The target was the ferredoxin component of the naphthalene 1,2-dioxygenase/salicylate 5-hydroxylase systems from Planctomycetota.

Target sequence: MPNTDWLPAAELADVPPGTAAEAVVGDAIVALVNVNGDIHALDGMCAHQGGPLGRGKLEGCTLTCPWHGWQYDAMTGQQLLSQHIRQRRYPVRIEGGTILVRLSDG

Starting minibinder sequence: SRRREIRLALLRAKKYIKRMGADEESLKEYIRHIFKELGVDEEENSDLFYEVFYYLYYYSGDDEEEFDAFVEYVFSKLSQ

A model of the two together, with the target as the first chain:
């Protein structure tokens, strides 16, 4: 289990509470969301048609994709209208003001 | 920056093709979304639209230098 595969995604200061950001982490596009100070990381390609979920609007726990308005629980990745659609989540760690993300499932 | 936005959008398109397959019409629709995202009018930039389409559909591979060169090309065309 390669816990040493934590990769830098963004600076914490660049993802203030109530916002989302798009990041490239290794070979993945990741949506970083700051829900009341808690950073979560999701697959950044919306399940609908691959839109940029990390450029979406965060309102409370609801993240809205900017292309077609699909909405997700920002903490779990769950699509709000379908039980069958969930964005992949990635583990997050904060070290020295840097948001780190682990892409491998180990 | 505008260059970073272009790079991210094109990278997303490459991953979209890999994830969803190389459907010509679906890729064109994806590029239309990218142009809207970047504030680029498709009709005023129709030549660039098709250059992006052909790059992604026919020429895109794992060559990072070729990809970065294409990103710079798109950036230069949009910077006038």
């Amino acid at each position: 289990m390669p816990n040493t595969d934590w990769l830098p995604a963004a600076e914490l200061a660049d993802v203030p509470p109530g916002t989302a950001a798009e990041a490239v982490v290794g070979d993945a596009i990741v949506a970083l969301v700051n829900v009341n100070g808690d950073i979560h990381a999701l697959d950044g390609m919306c399940a609908h048609q691959g839109g940029p979920l990390g450029r979406g609007k965060l309102e409370g726990c609801t993240l809205t994709c900017p292309w077609h308005g699909w909405q997700y629980d920002a903490m779990t990745g769950q699509q709000l209208l379908s039980q069958h659609i969930r964005q992949r989540r990635y583990p997050v760690r904060i070290e020295g003001g840097t948001i780190l993300v682990r892409l491998s499932d180990g | 920056s505008r260059r970073r936005e272009i790079r991210l959008a094109l990278l997303r398109a490459k991953k979209y093709i890999k994830r969803m397959g190389a459907d010509e019409e679906s890729l064109k629709e994806y590029i239309r979304h990218i142009f809207k995202e970047l504030g680029v009018d498709e009709e005023e930039n129709s030549d660039l639209f098709y250059e992006v389409f052909y790059y992604l559909y026919y020429y895109s591979g794992d060559d990072e230098e070729e990809f970065d060169a294409f990103v710079e090309y798109v950036f230069s065309k949009l910077s006038q």

All structures and binding changes described here were predicted computationally rather than measured.

For the L8->I variant, in the binder's first helix, the interface was predicted to bind better than that of the starting design. Leucine had rested against target V24, whereas isoleucine reached both V24 and E22, and binder E5 gained a salt bridge to target R55. Branching closer to the backbone may have seated the helix more snugly while keeping the position hydrophobic. This variant became the parent, the design on which further substitutions were made.

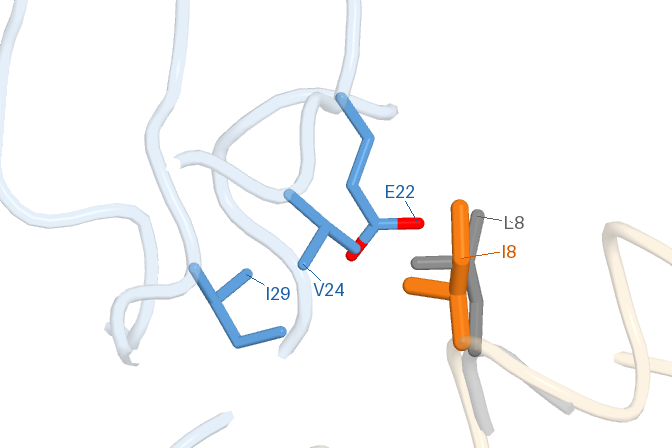
L8->I beside target E22, V24 and I29, with the old side chain in gray, the new one in orange and target residues in blue. These views use one predicted model apiece and draw its polar contacts as dashes; the discussion ignores those that don't recur across predictions.

According to the prediction, Y16->F and M20->W, both in helix 1, made the binder better at holding the target. F16 kept the tyrosine's contact with target Q49 despite lacking its hydroxyl. M20 had had no stable partner, but W20 lay against target A47, Q49 and G50. The broad indole covering this loop was the likelier source of the gain, although neither substitution was tested alone. Both were carried forward.

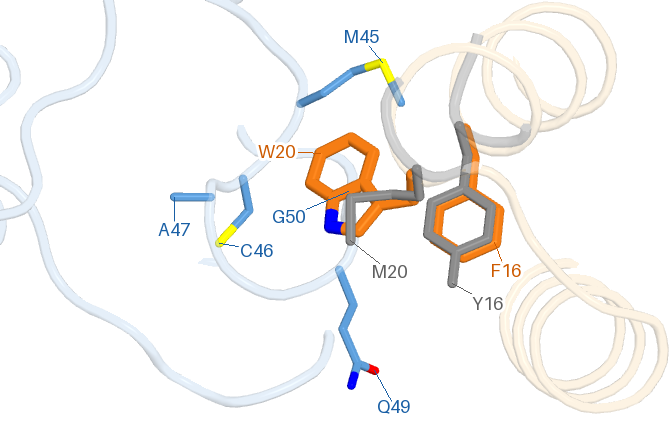
Y16->F and M20->W with target M45, C46, A47, Q49 and G50.

With R19->W in helix 1 and E37->V in helix 2, predicted binding was greatly diminished. In the parent, R19 formed a salt bridge with target D43 and leaned on M45, while E37 paired with target R55. Neither replacement could supply a complementary charge, which may explain why the variant could not be placed reliably on the target. The parent was kept.

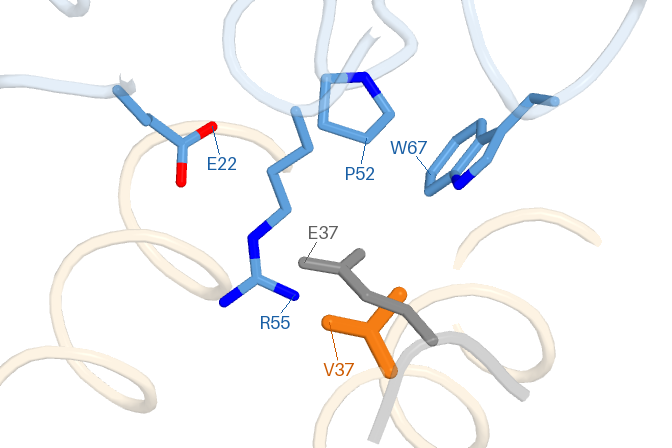
E37->V with target E22, P52, R55 and W67.

For the variant combining R12->V and W20->T in helix 1, the modelled interface bound far worse, and no dependable arrangement of the complex emerged. R12 had paired with target E22 and lain along I29, M45 and P52, while W20 had covered target A47, Q49 and G50. The short, branched replacements probably could not span these distances, and neither was retained.

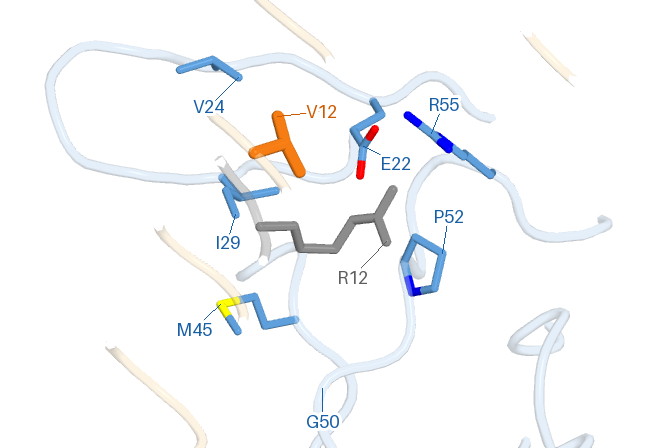
R12->V with target E22, I29, M45 and P52.

The prediction indicated that H33->N, in helix 2, made the binder no better or worse at holding the target. Asparagine touched target W67 as histidine had, suggesting that this contact did not require the imidazole ring. The parent remained unchanged.

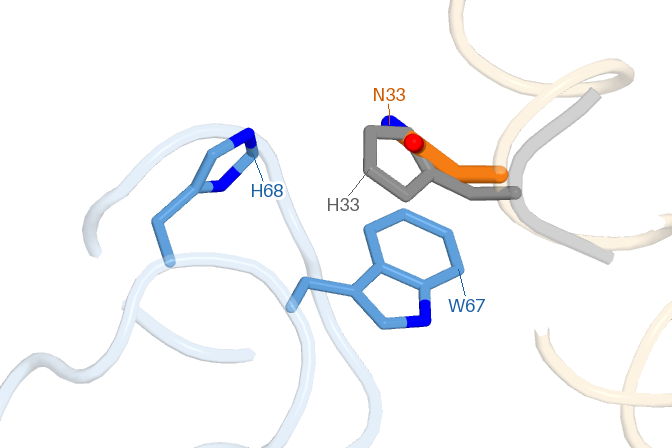
H33->N with target W67 and H68.

With E66->A, in helix 4, computed binding was preserved. Neither glutamate nor alanine engaged the target steadily, so the lost charge apparently mattered little to the interface. The substitution was not adopted.

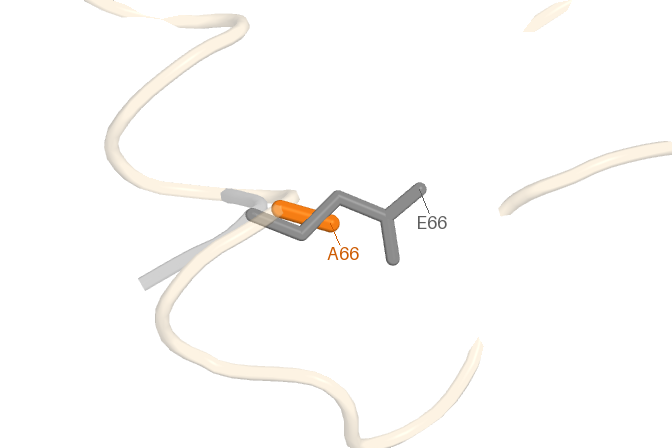
E66->A, with no target residue near enough to be drawn.

For the variant carrying W20->Y in helix 1 with Y30->V and E37->W in helix 2, the interface was predicted to bind far worse. Y20 only grazed target C46 and A47. V30 lost the tyrosine's hydrogen bond to the backbone of target G50 and merely brushed Q49 and W67. W37 lay against target R55 and P66 but could not form a salt bridge. Elsewhere, binder R4 and I8 lost contacts with target E22, and binder R12 exchanged target M45 for W67 and the backbones of G44 and G50. These new contacts apparently did not offset the losses, and the parent stood.

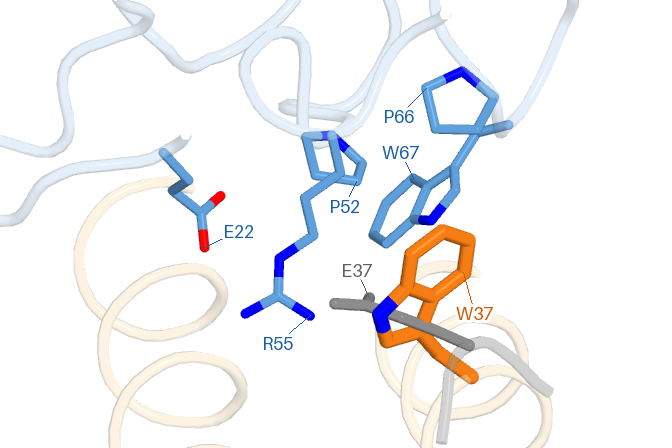
E37->W with target E22, P52, R55, P66 and W67.

In the prediction, R12->D and R19->N in helix 1, with H33->Q in helix 2, made the binder far worse at holding the target. No reliable binding geometry was found. The arginines that had paired with target E22 and D43 were gone, and D12 may have been repelled by the acidic target surface. Since position 33 had tolerated an amide beside target W67, the arginine losses were the more plausible cause. The variant was discarded.

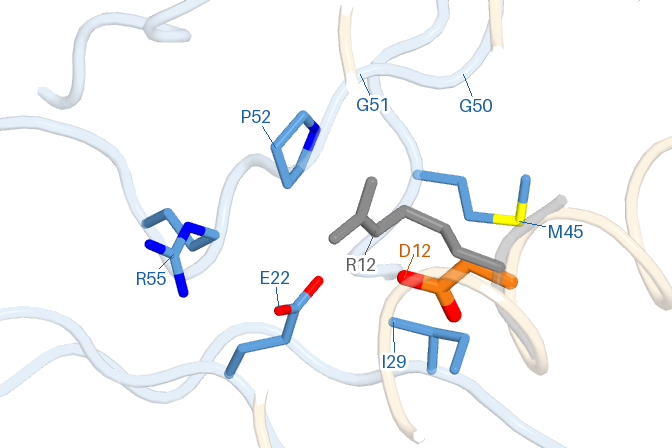
R12->D, laid onto the parent's pose, with target E22, I29, M45 and P52.

With F16->N and R19->M in helix 1 and Y30->R in helix 2, modelled binding was sharply diminished, and the binder's placement became uncertain. The substitutions removed aromatic rings that had met target Q49, G50 and W67, along with the charge that had complemented target D43. Their separate effects could not be resolved, and none was kept.

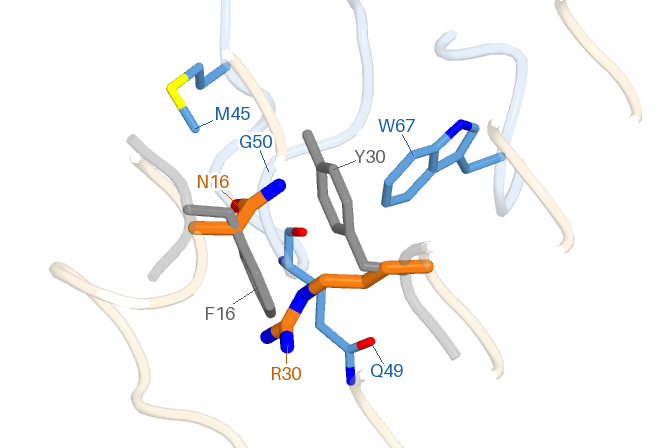
F16->N and Y30->R with target M45, Q49, G50 and W67.

For the variant with E5->A in helix 1 and E37->Y in helix 2, the computed interface bound worse. Both glutamates had formed salt bridges with target R55. A5 made no lasting contact, and Y37 rested on target P66 instead. A ring against proline seemed a poor exchange for carboxylates around an arginine, and the parent was retained.

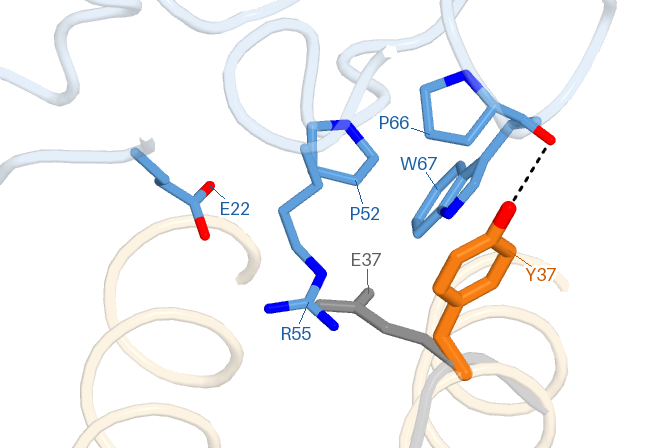
E37->Y with target E22, P52, R55, P66 and W67.

According to the prediction, E5->Y in helix 1, with Y30->L and E37->I in helix 2, left the binder much less able to hold the target. Y5 scarcely reached target R55, and I37 lay against target P52 and W67, so the salt bridges to R55 were again lost. L30 still met target W67 but had no hydroxyl to offer the G50 backbone. Binder R12 shifted from target M45 to nearby backbone groups, while binder W20 and I34 lost target Q49 and W67, respectively. Hydrophobic contact did not appear to replace the polar pairings, and the variant was set aside.

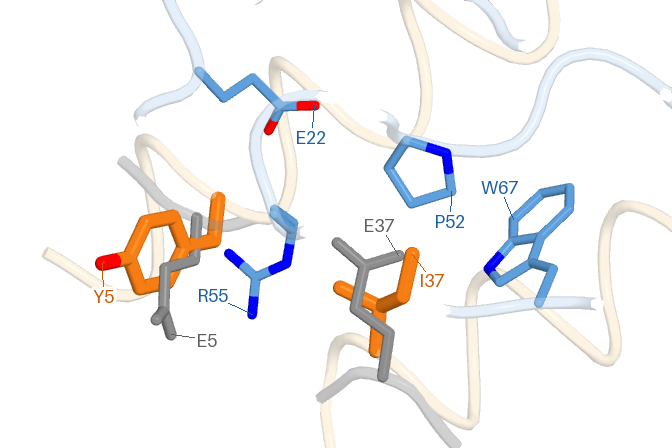
E5->Y and E37->I with target E22, P52, R55 and W67.

With R12->T alone, in helix 1, predicted binding was greatly diminished. Threonine still touched target M45 but lost the salt bridge to E22 and the contacts with I29 and P52. In helix 2, binder I34 and E37 also ceased to lie against target W67 and R55, respectively. This variant isolated the importance of R12, probably because arginine offers both a long aliphatic stem for the nonpolar residues and a positive tip for the acid. The parent kept its arginine.

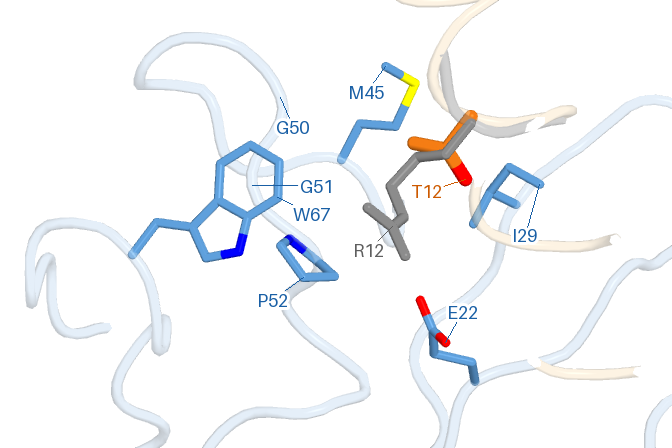
R12->T with target E22, I29, M45 and P52.

For the variant with I8->V and R19->G in helix 1 and Y30->V in helix 2, the interface was expected to bind far worse. V8 reached target V24 but no longer E22, G19 gave up target D43 and M45, and V30 kept target W67 without the hydrogen bond to G50. Glycine may also have destabilized the helix. Although binder R12 gained contacts with target G44, G50 and W67, binder R4, E5 and I34 lost theirs with target E22, R55 and W67, respectively. The parent was unchanged.

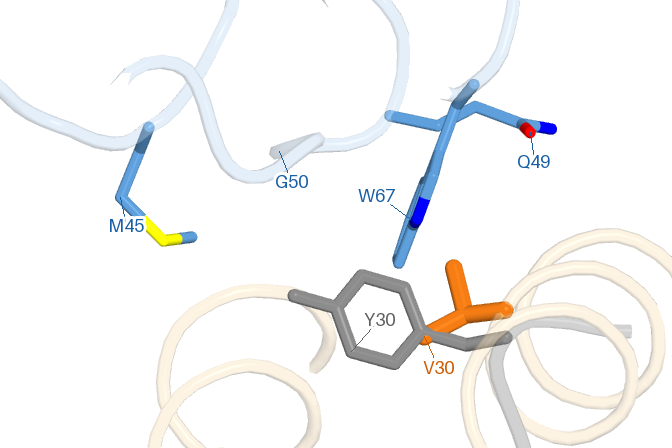
Y30->V with target M45, Q49, G50 and W67.

Y57->M, in helix 3, was predicted to make the binder neither better nor worse at holding the target. Neither side chain had a persistent target partner, consistent with a position outside the interface, and tyrosine was retained.

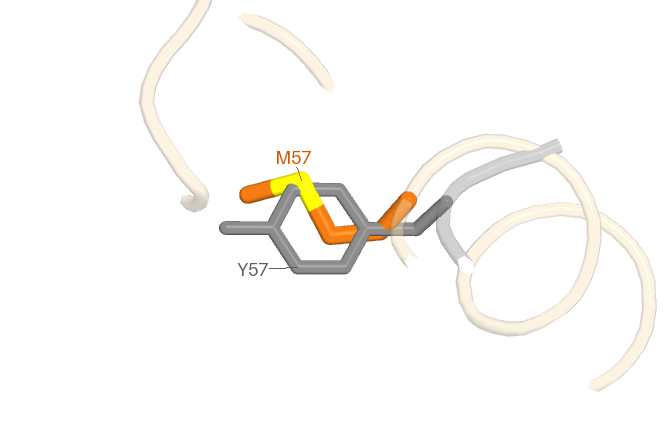
Y57->M, with no target residue within drawing distance.

With I31->L, H33->N and I34->V, all in helix 2, computed binding was enhanced. Position 31 made no stable target contact before or after, and N33 and V34 met target W67 as their predecessors had, so the contacts did not explain the gain. H33->N alone had been neutral, which pointed to the other substitutions or to the combination, perhaps through a subtle change in helix packing. All three entered the new parent.

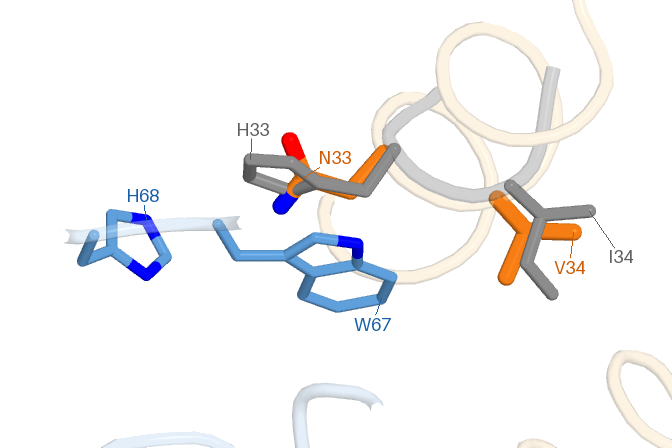
H33->N and I34->V with target W67 and H68.

For the variant with R7->Y in helix 1 and G39->N in a loop, the modelled interface bound essentially no differently. Y7 lightly brushed target V24, where arginine had made no regular contact, and position 39 remained unengaged. Such a glancing touch apparently added little, and neither substitution was carried forward.

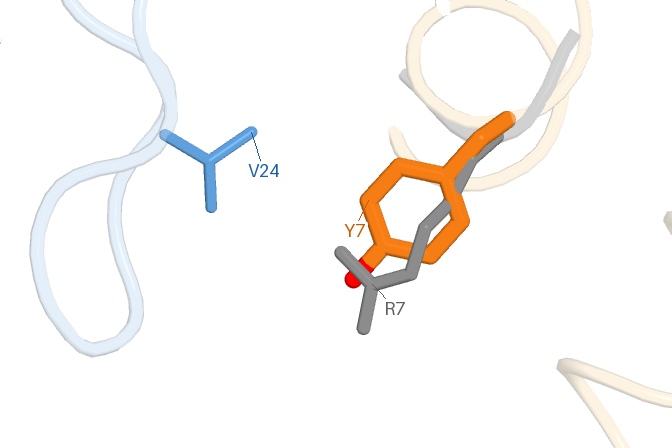
R7->Y with target V24.

According to the prediction, I17->L and W20->F in helix 1, with V34->I in helix 2, made the binder worse at holding the target. In this parent, W20 covered target M45, A47, Q49 and G50, whereas F20 reached only Q49 and G50. Position 17 had no stable target partner in either form, and position 34 stayed against target W67. The smaller ring was a plausible cause, but reversing I34->V may also have contributed. The parent was kept.

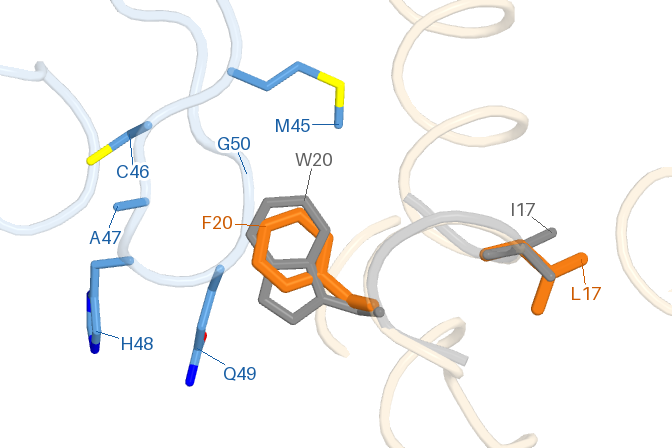
I17->L and W20->F with target M45, A47, Q49 and G50.

With K15->L and W20->Q, both in helix 1, predicted binding was diminished. Leucine preserved the lysine's nonpolar contacts with target I29 and M45, but not its salt bridge to D27 or its hydrogen bond to that residue's backbone. Q20 did not settle on the loop that tryptophan had covered, and binder L11 lost target I29. Either substitution could have accounted for the decline, and neither was adopted.

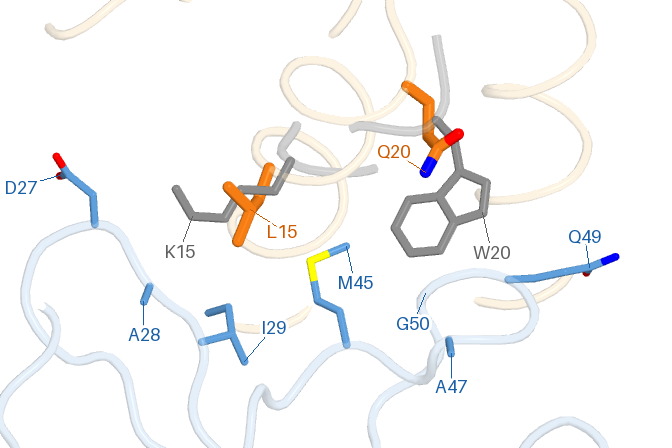
K15->L and W20->Q with target D27, I29, M45, A47, Q49 and G50.

For the variant with I8->K and R12->W in helix 1, the interface was predicted to bind far worse, with no trustworthy placement of the binder. Lysine introduced a charge where isoleucine had rested on target E22 and V24. Tryptophan replaced the arginine that had paired with target E22 and lain along M45 and P52. As with the other replacements of R12, losing its charge and flexible reach was a likely cause, though the lysine's share was unknown. The parent was retained.

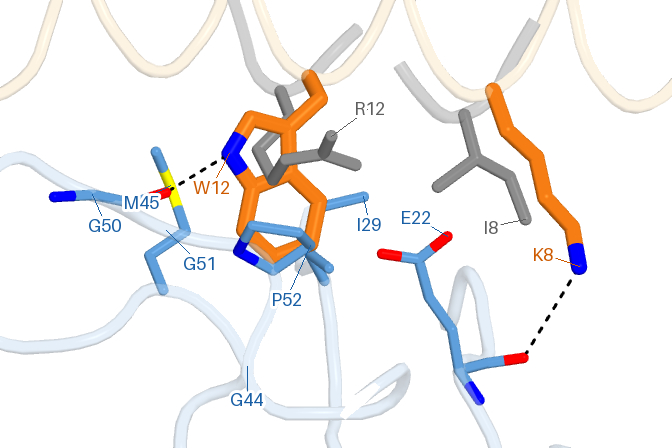
I8->K and R12->W with target E22, I29, M45 and P52.

The best design overall therefore carried L8->I, Y16->F, M20->W, I31->L, H33->N and I34->V. It was predicted to bind far better than the starting design, with a confidently modelled interface.

Final sequence: SRRREIRIALLRAKKFIKRWGADEESLKEYLRNVFKELGVDEEENSDLFYEVFYYLYYYSGDDEEEFDAFVEYVFSKLSQ

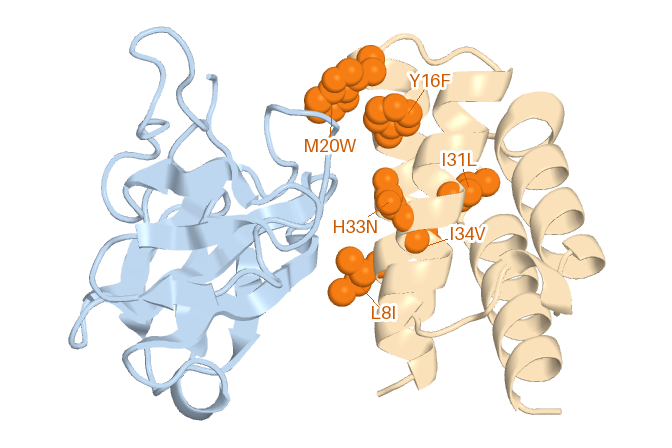
The final complex, with the target in pale blue, the binder in pale orange and the side chains that differ from the start as orange spheres.

Taken together, the predictions favored a binder whose first helix presented long, positively charged side chains to the target's acids: R12 to target E22, K15 to target D27 and R19 to target D43, each also lying against target M45. The evidence was firmest for R12, since the others were changed only in combination. The same helix was best served by hydrophobic I8 and L11 over target V24, an aromatic ring at position 16 beside target Q49, and tryptophan at position 20 across the target loop from M45 to G50.

On helix 2, the predictions favored Y30, whose ring met target W67 and which hydrogen-bonded to the G50 backbone, with the compact N33 and V34 also beside target W67. Acidic residues at binder positions 5 and 37 complemented target R55. Predicted binding fell in variants that removed these charge pairs, even in exchange for bulky hydrophobic groups, or that shrank binder W20 or Y30, whereas isolated substitutions away from the interface, in helices 3 and 4, made little difference.